A helical minibinder against a phasin domain-containing protein

The surface covered by the binder was a long, mostly helical stretch of a phasin domain-containing protein from Methylobacteriaceae. Leucine, valine, alanine and aromatic side chains lined much of it, interspersed with polar and charged groups, and a short loop joined the helices at one end.

The target sequence, which may represent one domain of the protein, was: MHSERAPHPHTQGTGNPAEARSAALTTWRTLAIDLPLRLAAETMRFTGRRLEEQAKHLASLARCGSLNEAVELQTTFVTKSLDDYRKEAATQLHDVRATAFAKVA

The 82-residue minibinder met this surface with two helices and began as: VVLLAVVFLIDGGFNFAVKVSIVRRYSDDSDPPETAAQATILLVQQVDYQYQIAKLLKELEEEIEEAAEEERRRRRRRRRRR

Predicted structure:
């Protein structure tokens, strides 16, 4: 009852319809596959950096001898953490934009 | 954004646990008013930290969507003109 025919699909390319289709598939794969993988890899690297900061923070706290010093170390750690997340957000946004620009036709 | 939010939840949990550990570790050797004041500072700091990160992640999501929308409009214009 519902006919889903596209009787005249025009693949307008430079005379190579397979190349035009392949370029479209490559762009789609880049957006759907490459970008998530790049963001996942960046997130994994960021996680490693955060874990190292956590370990360094624990080492500093182990040397700490007073409550006031421990609170100051914790404050410094939180401030660094916030800054690290700000930088990572900028990095991920940059990666998204760079990937979008990479497919400039 | 989801993966970064997961990392934040884990990192935030660590941060909270460390703050609790600091209060418990030093509560027996410090004068109680000083310990209470410092525990309050850490609590406020934790709330502010989580709020700032949540806001940051929301802004990142919005900026990514805006960038994707801008690219789609630019691509559509090129098709229409040429």

Structures and outcomes alike were computed rather than measured, each effect coming from a comparison of predicted interfaces. A script chose the replacements, and each variant was made from and compared with the best design so far, called the parent.

The V7P replacement, in the binder's first helix, changed a valine that rested against target F46. The model suggested that it enhanced recognition of the target, and the variant became the parent. The proline touched target T43 and T47 as well as F46, and its backbone formed a hydrogen bond with target Y85. Proline usually disturbs a helix, but this near the start of the chain its compact ring may have allowed a closer fit.

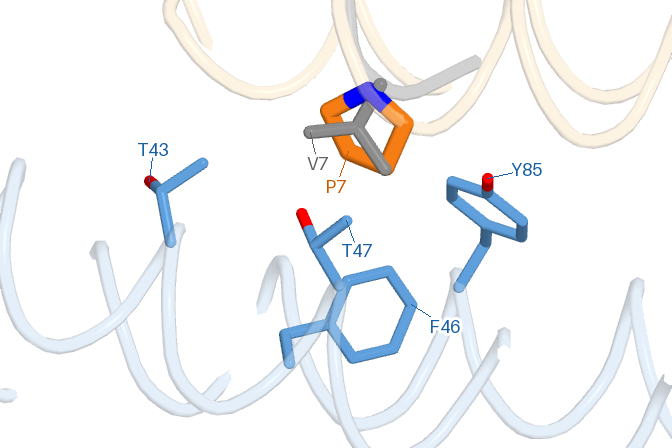
V7P is shown with target T43, F46, T47 and Y85, with the old side chain in gray, the new one in orange and the target residues in blue. The close-ups each come from a single predicted structure, whose polar contacts are dashed; the text follows the consensus of the predictions, so the two can differ.

L3F/L60Q changed a first-helix leucine lying against target L39, A40 and T43 and a second-helix leucine touching target A89 and L93. This variant was predicted to bind less tightly than the parent and was set aside. The phenylalanine additionally reached target P36, while the glutamine gave up target L93 and hydrogen-bonded to target Q92. Binder E63 also lost its salt bridge with target R97. The losses along the second helix may have outweighed the gains, but neither replacement was tested alone.

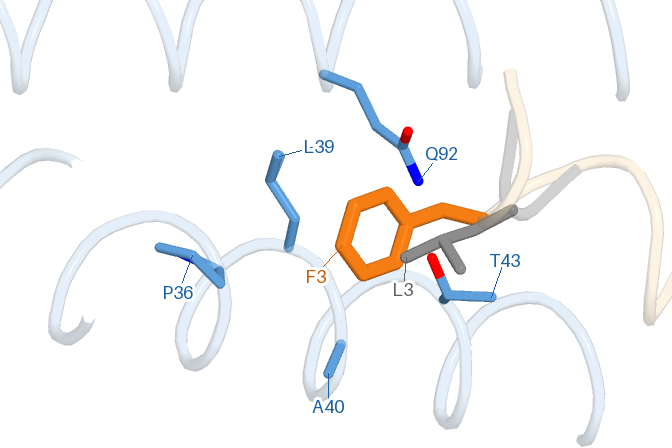
L3F is shown with target P36, L39, A40 and T43.

Q38E altered a second-helix glutamine that sat against target L67 and V71 and hydrogen-bonded to target N68. With this replacement, the binder was expected to hold the target more loosely, so the parent was kept. Glutamate preserved the nonpolar contacts but lost the hydrogen bond, which probably left its charge poorly compensated beside hydrophobic side chains.

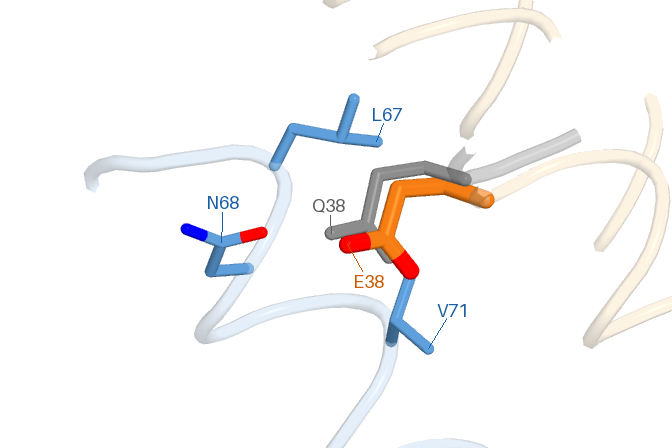
Q38E is shown with target L67, N68 and V71.

D11W removed a first-helix aspartate that formed a salt bridge with target R50 and hydrogen bonds with target Q54 and Y85. Modelling indicated that it hindered recognition, and it was not retained. The tryptophan lay against target L51 and Q54 without any of those polar bonds, and binder P7 lost its hold on target F46 and Y85. Added bulk was apparently no substitute for the polar network.

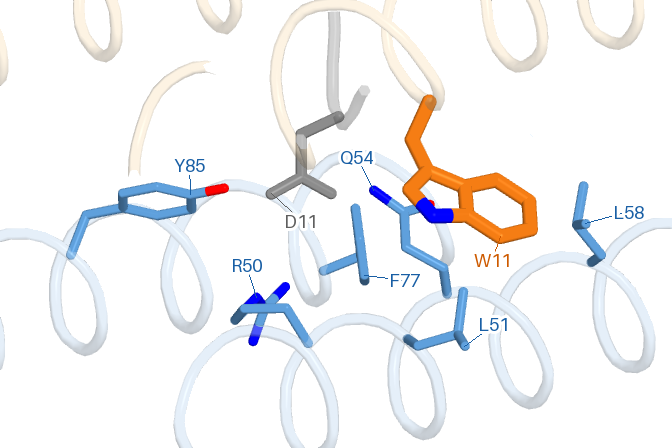
D11W is shown with target R50, L51, Q54 and Y85.

Y49F/E71N replaced two second-helix residues, a tyrosine touching target V78 and S81 and a glutamate paired with target K103. The variant was computed to bind more tightly than the parent, and both replacements were carried forward. The phenylalanine contacted target V78 and L82, whereas the asparagine found no lasting partner. Removing the hydroxyl may have suited this largely nonpolar patch, although the gain could not be assigned to either change.

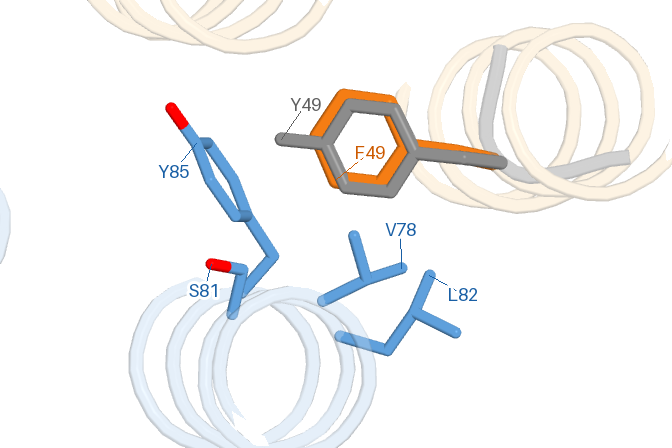
Y49F is shown with target V78, S81, L82 and Y85.

V18P changed a valine well inside the first helix that only grazed target H57, L58, L61 and Q74. Once it was introduced, predicted binding became far weaker, and the parent stood. The proline settled against target L58, but contacts shifted along the helix, with binder P7 leaving target T43 and binder F14 leaving target H57. A proline this deep in the helix probably distorted the backbone that positioned those residues.

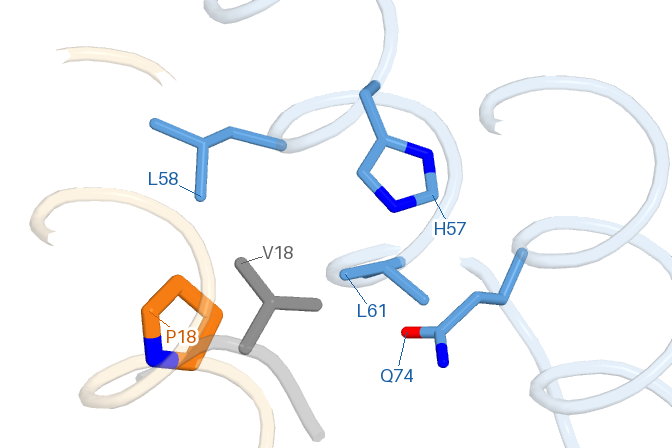
V18P is shown with target H57, L58, L61 and Q74.

Q52E placed a charge on the second helix, where glutamine had lightly touched target L82. The model suggested little effect on recognition, and the glutamine was kept. The glutamate brushed target L82 and R86 without forming a salt bridge, consistent with a peripheral position where the charge mattered little.

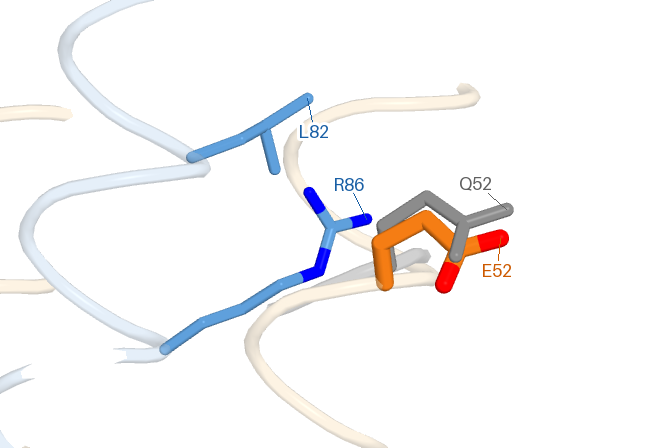
Q52E is shown with target L82 and R86.

I64V shortened a second-helix isoleucine that rested on target V96. This variant was predicted to bind far less tightly than the parent and was discarded. Valine still touched target V96, while binder Q45 shifted its packing from target V78 to T75 and binder L3 gained target L39. These modest changes did not explain so large a loss.

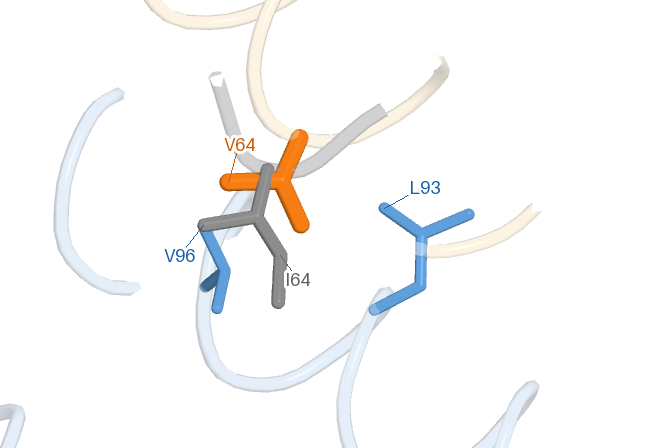
I64V is shown with target L93 and V96.

R25H replaced an arginine, late in the first helix, that made glancing contact with target L61 and C64. With histidine in place, the modelled binder held the target more loosely, so arginine stayed. The histidine had no persistent contact, and binder I22 lost touch with target Q74. The reach of arginine may have mattered more than its light contacts implied.

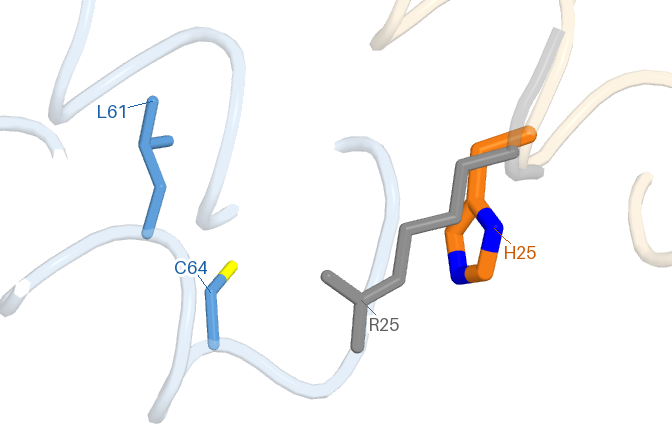
R25H is shown with target L61 and C64.

D11Y exchanged the aspartate linking target R50, Q54 and Y85 for tyrosine. The model indicated greatly impaired recognition, and the variant was dropped. The tyrosine leaned only on target Q54, and the binder shifted on the target, its L3 and L4 losing contacts with target A40, T43 and F46. Like tryptophan, this large ring seemed unable to fill the role of a small acid.

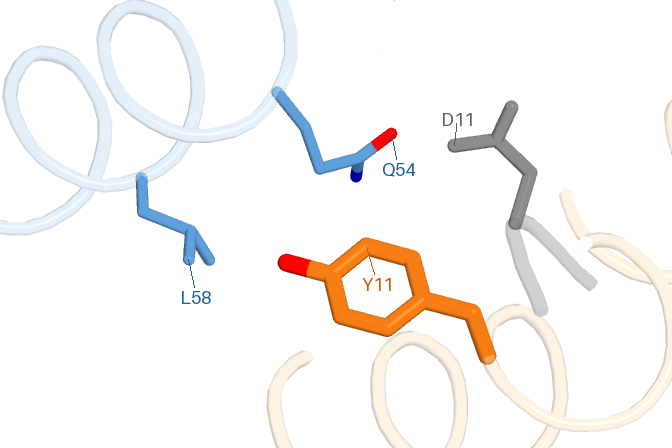
D11Y is shown with target Q54 and L58, with the old binder laid onto the new pose.

Y26I removed a first-helix tyrosine that covered target G65, S66, L67 and A70 and hydrogen-bonded to the backbone of target C64. The variant was computed to bind far less tightly than the parent and was not kept. It could not be placed reliably on the target, so its contacts were uncertain. A shorter, branched side chain presumably could not cover the loop as the flat ring had.

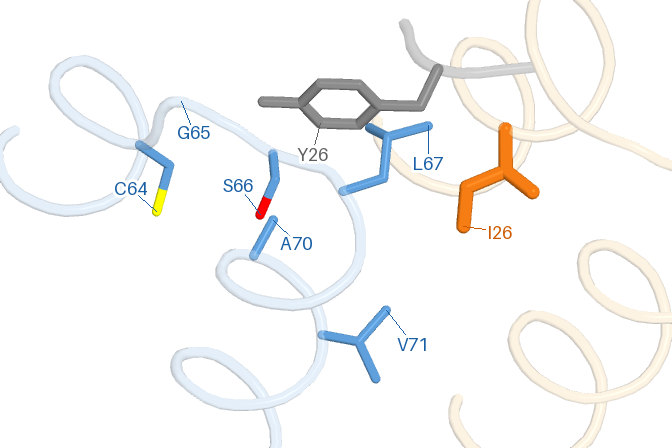
Y26I is shown with target C64, G65, S66, L67 and A70.

F14E put an acid in place of a first-helix phenylalanine nestled among target Q54, H57, L58 and F77. After this change the binder was expected to bind much more loosely, and the parent was retained. The glutamate only skimmed target Q54, and binder P7 lost target T43. The likely cost was exchanging a broad hydrophobic contact for a charge that prefers water.

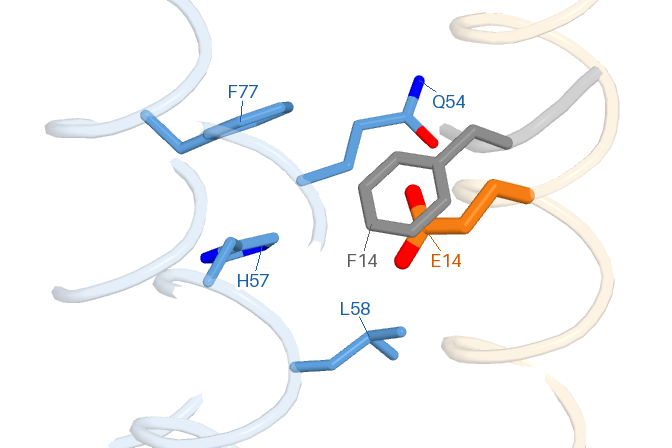
F14E is shown with target Q54, H57, L58 and F77.

P7Y replaced the proline that fitted against target T43, F46 and T47 and bonded through its backbone to target Y85. Modelling suggested that it strongly hindered recognition, so proline remained. The tyrosine touched target T47 and R50, while binder F8 lost its backbone hydrogen bond to target Y85 and binder D11 lost its packing against target R50 and Y85. The large ring probably crowded a site that had accommodated valine and proline.

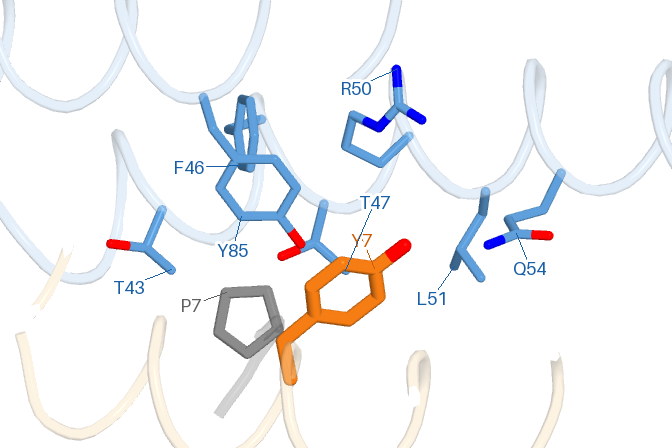
P7Y is shown with target T43, F46, T47, R50 and Y85.

K19S shortened a first-helix lysine that lay against target Q74. This variant was predicted to bind more tightly than the parent and took its place. Serine made only faint contact with target Q74. Binder Q45 gained packing against target T75, while binder N15 and I22 drew away from target F77 and Q74, respectively. The contacts did not readily explain the gain, though a long, charged side chain may have been costly to confine there.

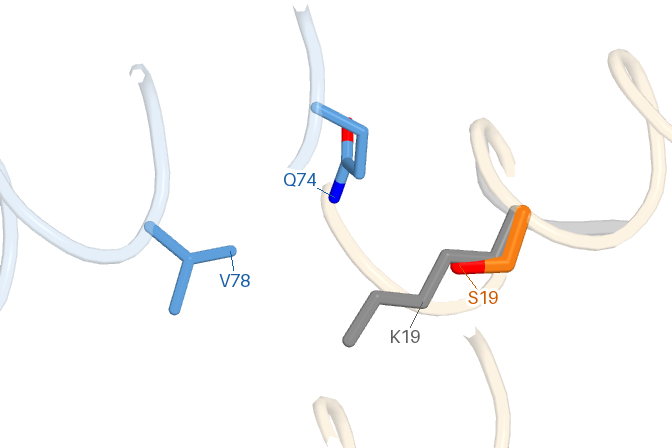
K19S is shown with target Q74 and V78.

Y26F removed the hydroxyl from the tyrosine that covered the target loop and bonded to the backbone of target C64. With this replacement, predicted binding was about as before, and tyrosine was kept. Phenylalanine lost the hydrogen bond but still covered target G65, S66, L67 and A70. Taken with Y26I, this implied that the ring mattered more than the hydroxyl.

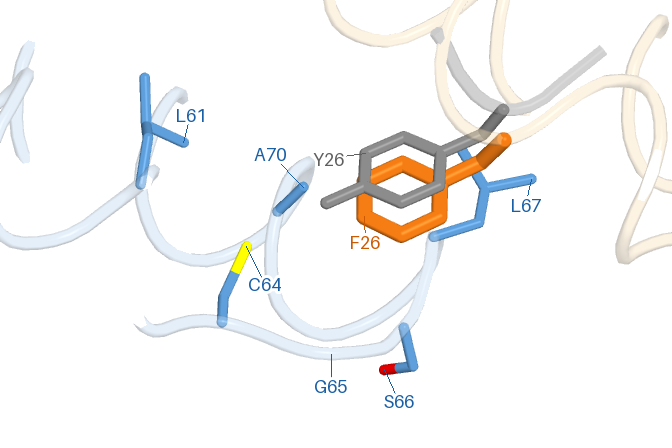
Y26F is shown with target C64, G65, S66, L67 and A70.

D11E lengthened by one methylene the acid that engaged target R50, Q54 and Y85. The model suggested much poorer recognition, and aspartate was retained. Glutamate kept the salt bridge and hydrogen bonds, but binder F14 lost target H57 and F77, and the hydrogen bond from binder N15 moved from target Q74 to Q54. Holding the same partners with a longer side chain apparently displaced the next turn of the helix.

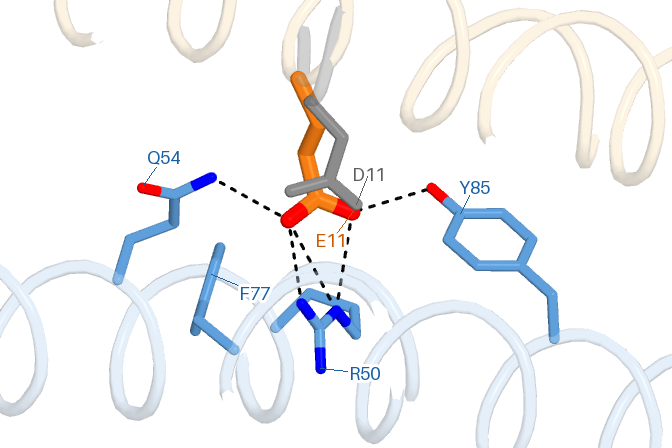
D11E is shown with target R50, Q54, F77 and Y85.

I53V/R79H changed two second-helix residues, an isoleucine touching target L82 and Y85 and an arginine with no stable target contact. The variant was computed to bind more tightly than the parent and was adopted. Valine kept only target Y85, and histidine also remained unengaged. Binder F49 now reached target Y85, and binder V18 and I22 met target Q74. The smaller valine may have let its neighbours settle closer, but its effect was not separated from that of R79H.

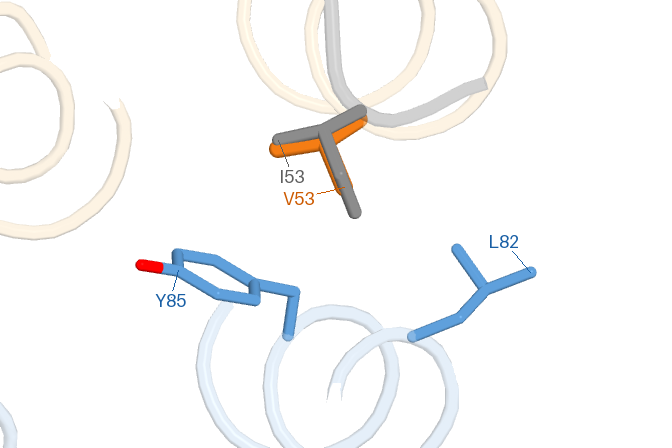
I53V is shown with target L82 and Y85.

The best design overall therefore carried V7P/K19S/Y49F/I53V/E71N/R79H. It was predicted to bind far better than the starting design, and its interface was modelled with confidence.

Its sequence was: VVLLAVPFLIDGGFNFAVSVSIVRRYSDDSDPPETAAQATILLVQQVDFQYQVAKLLKELEEEIEEAAEENRRRRRRRHRRR

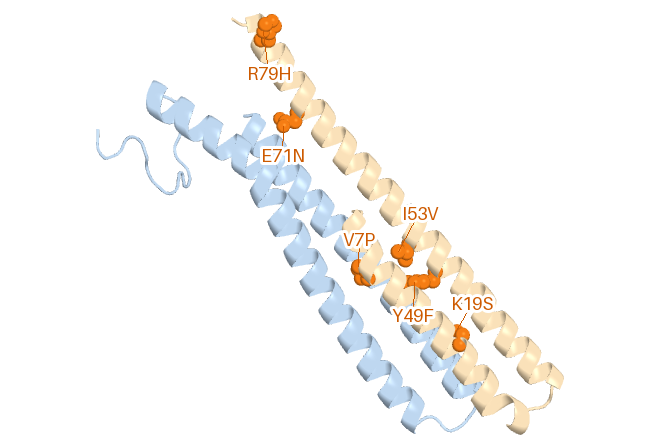
The final complex is shown with the target in pale blue, the binder in pale orange and the side chains that differ from the start as orange spheres.

Along the binder's first helix, the predictions favored a compact residue at position 7, with proline the best of those tried against target T43, F46 and T47. Position 11 called for aspartate, whose length as well as charge appeared to suit target R50, Q54 and Y85. Phenylalanine was favored at 14 beside target L58 and F77, arginine over histidine at 25, and either tyrosine or phenylalanine at 26 over the target loop. Serine did better than lysine at 19.

Along the second helix, the predictions favored a hydrogen-bonding glutamine at 38 and isoleucine over valine at 64. Between them, binder L42, F49, V53, L56 and L60 formed a nonpolar face running from target V71 to L93, although their individual contributions were not isolated. The changes to avoid, according to the predictions, were large rings at 7 or 11, a longer acid at 11, glutamate at 14 or 38, proline within the helix at 18, loss of the ring at 26 and shortening of the side chain at 64.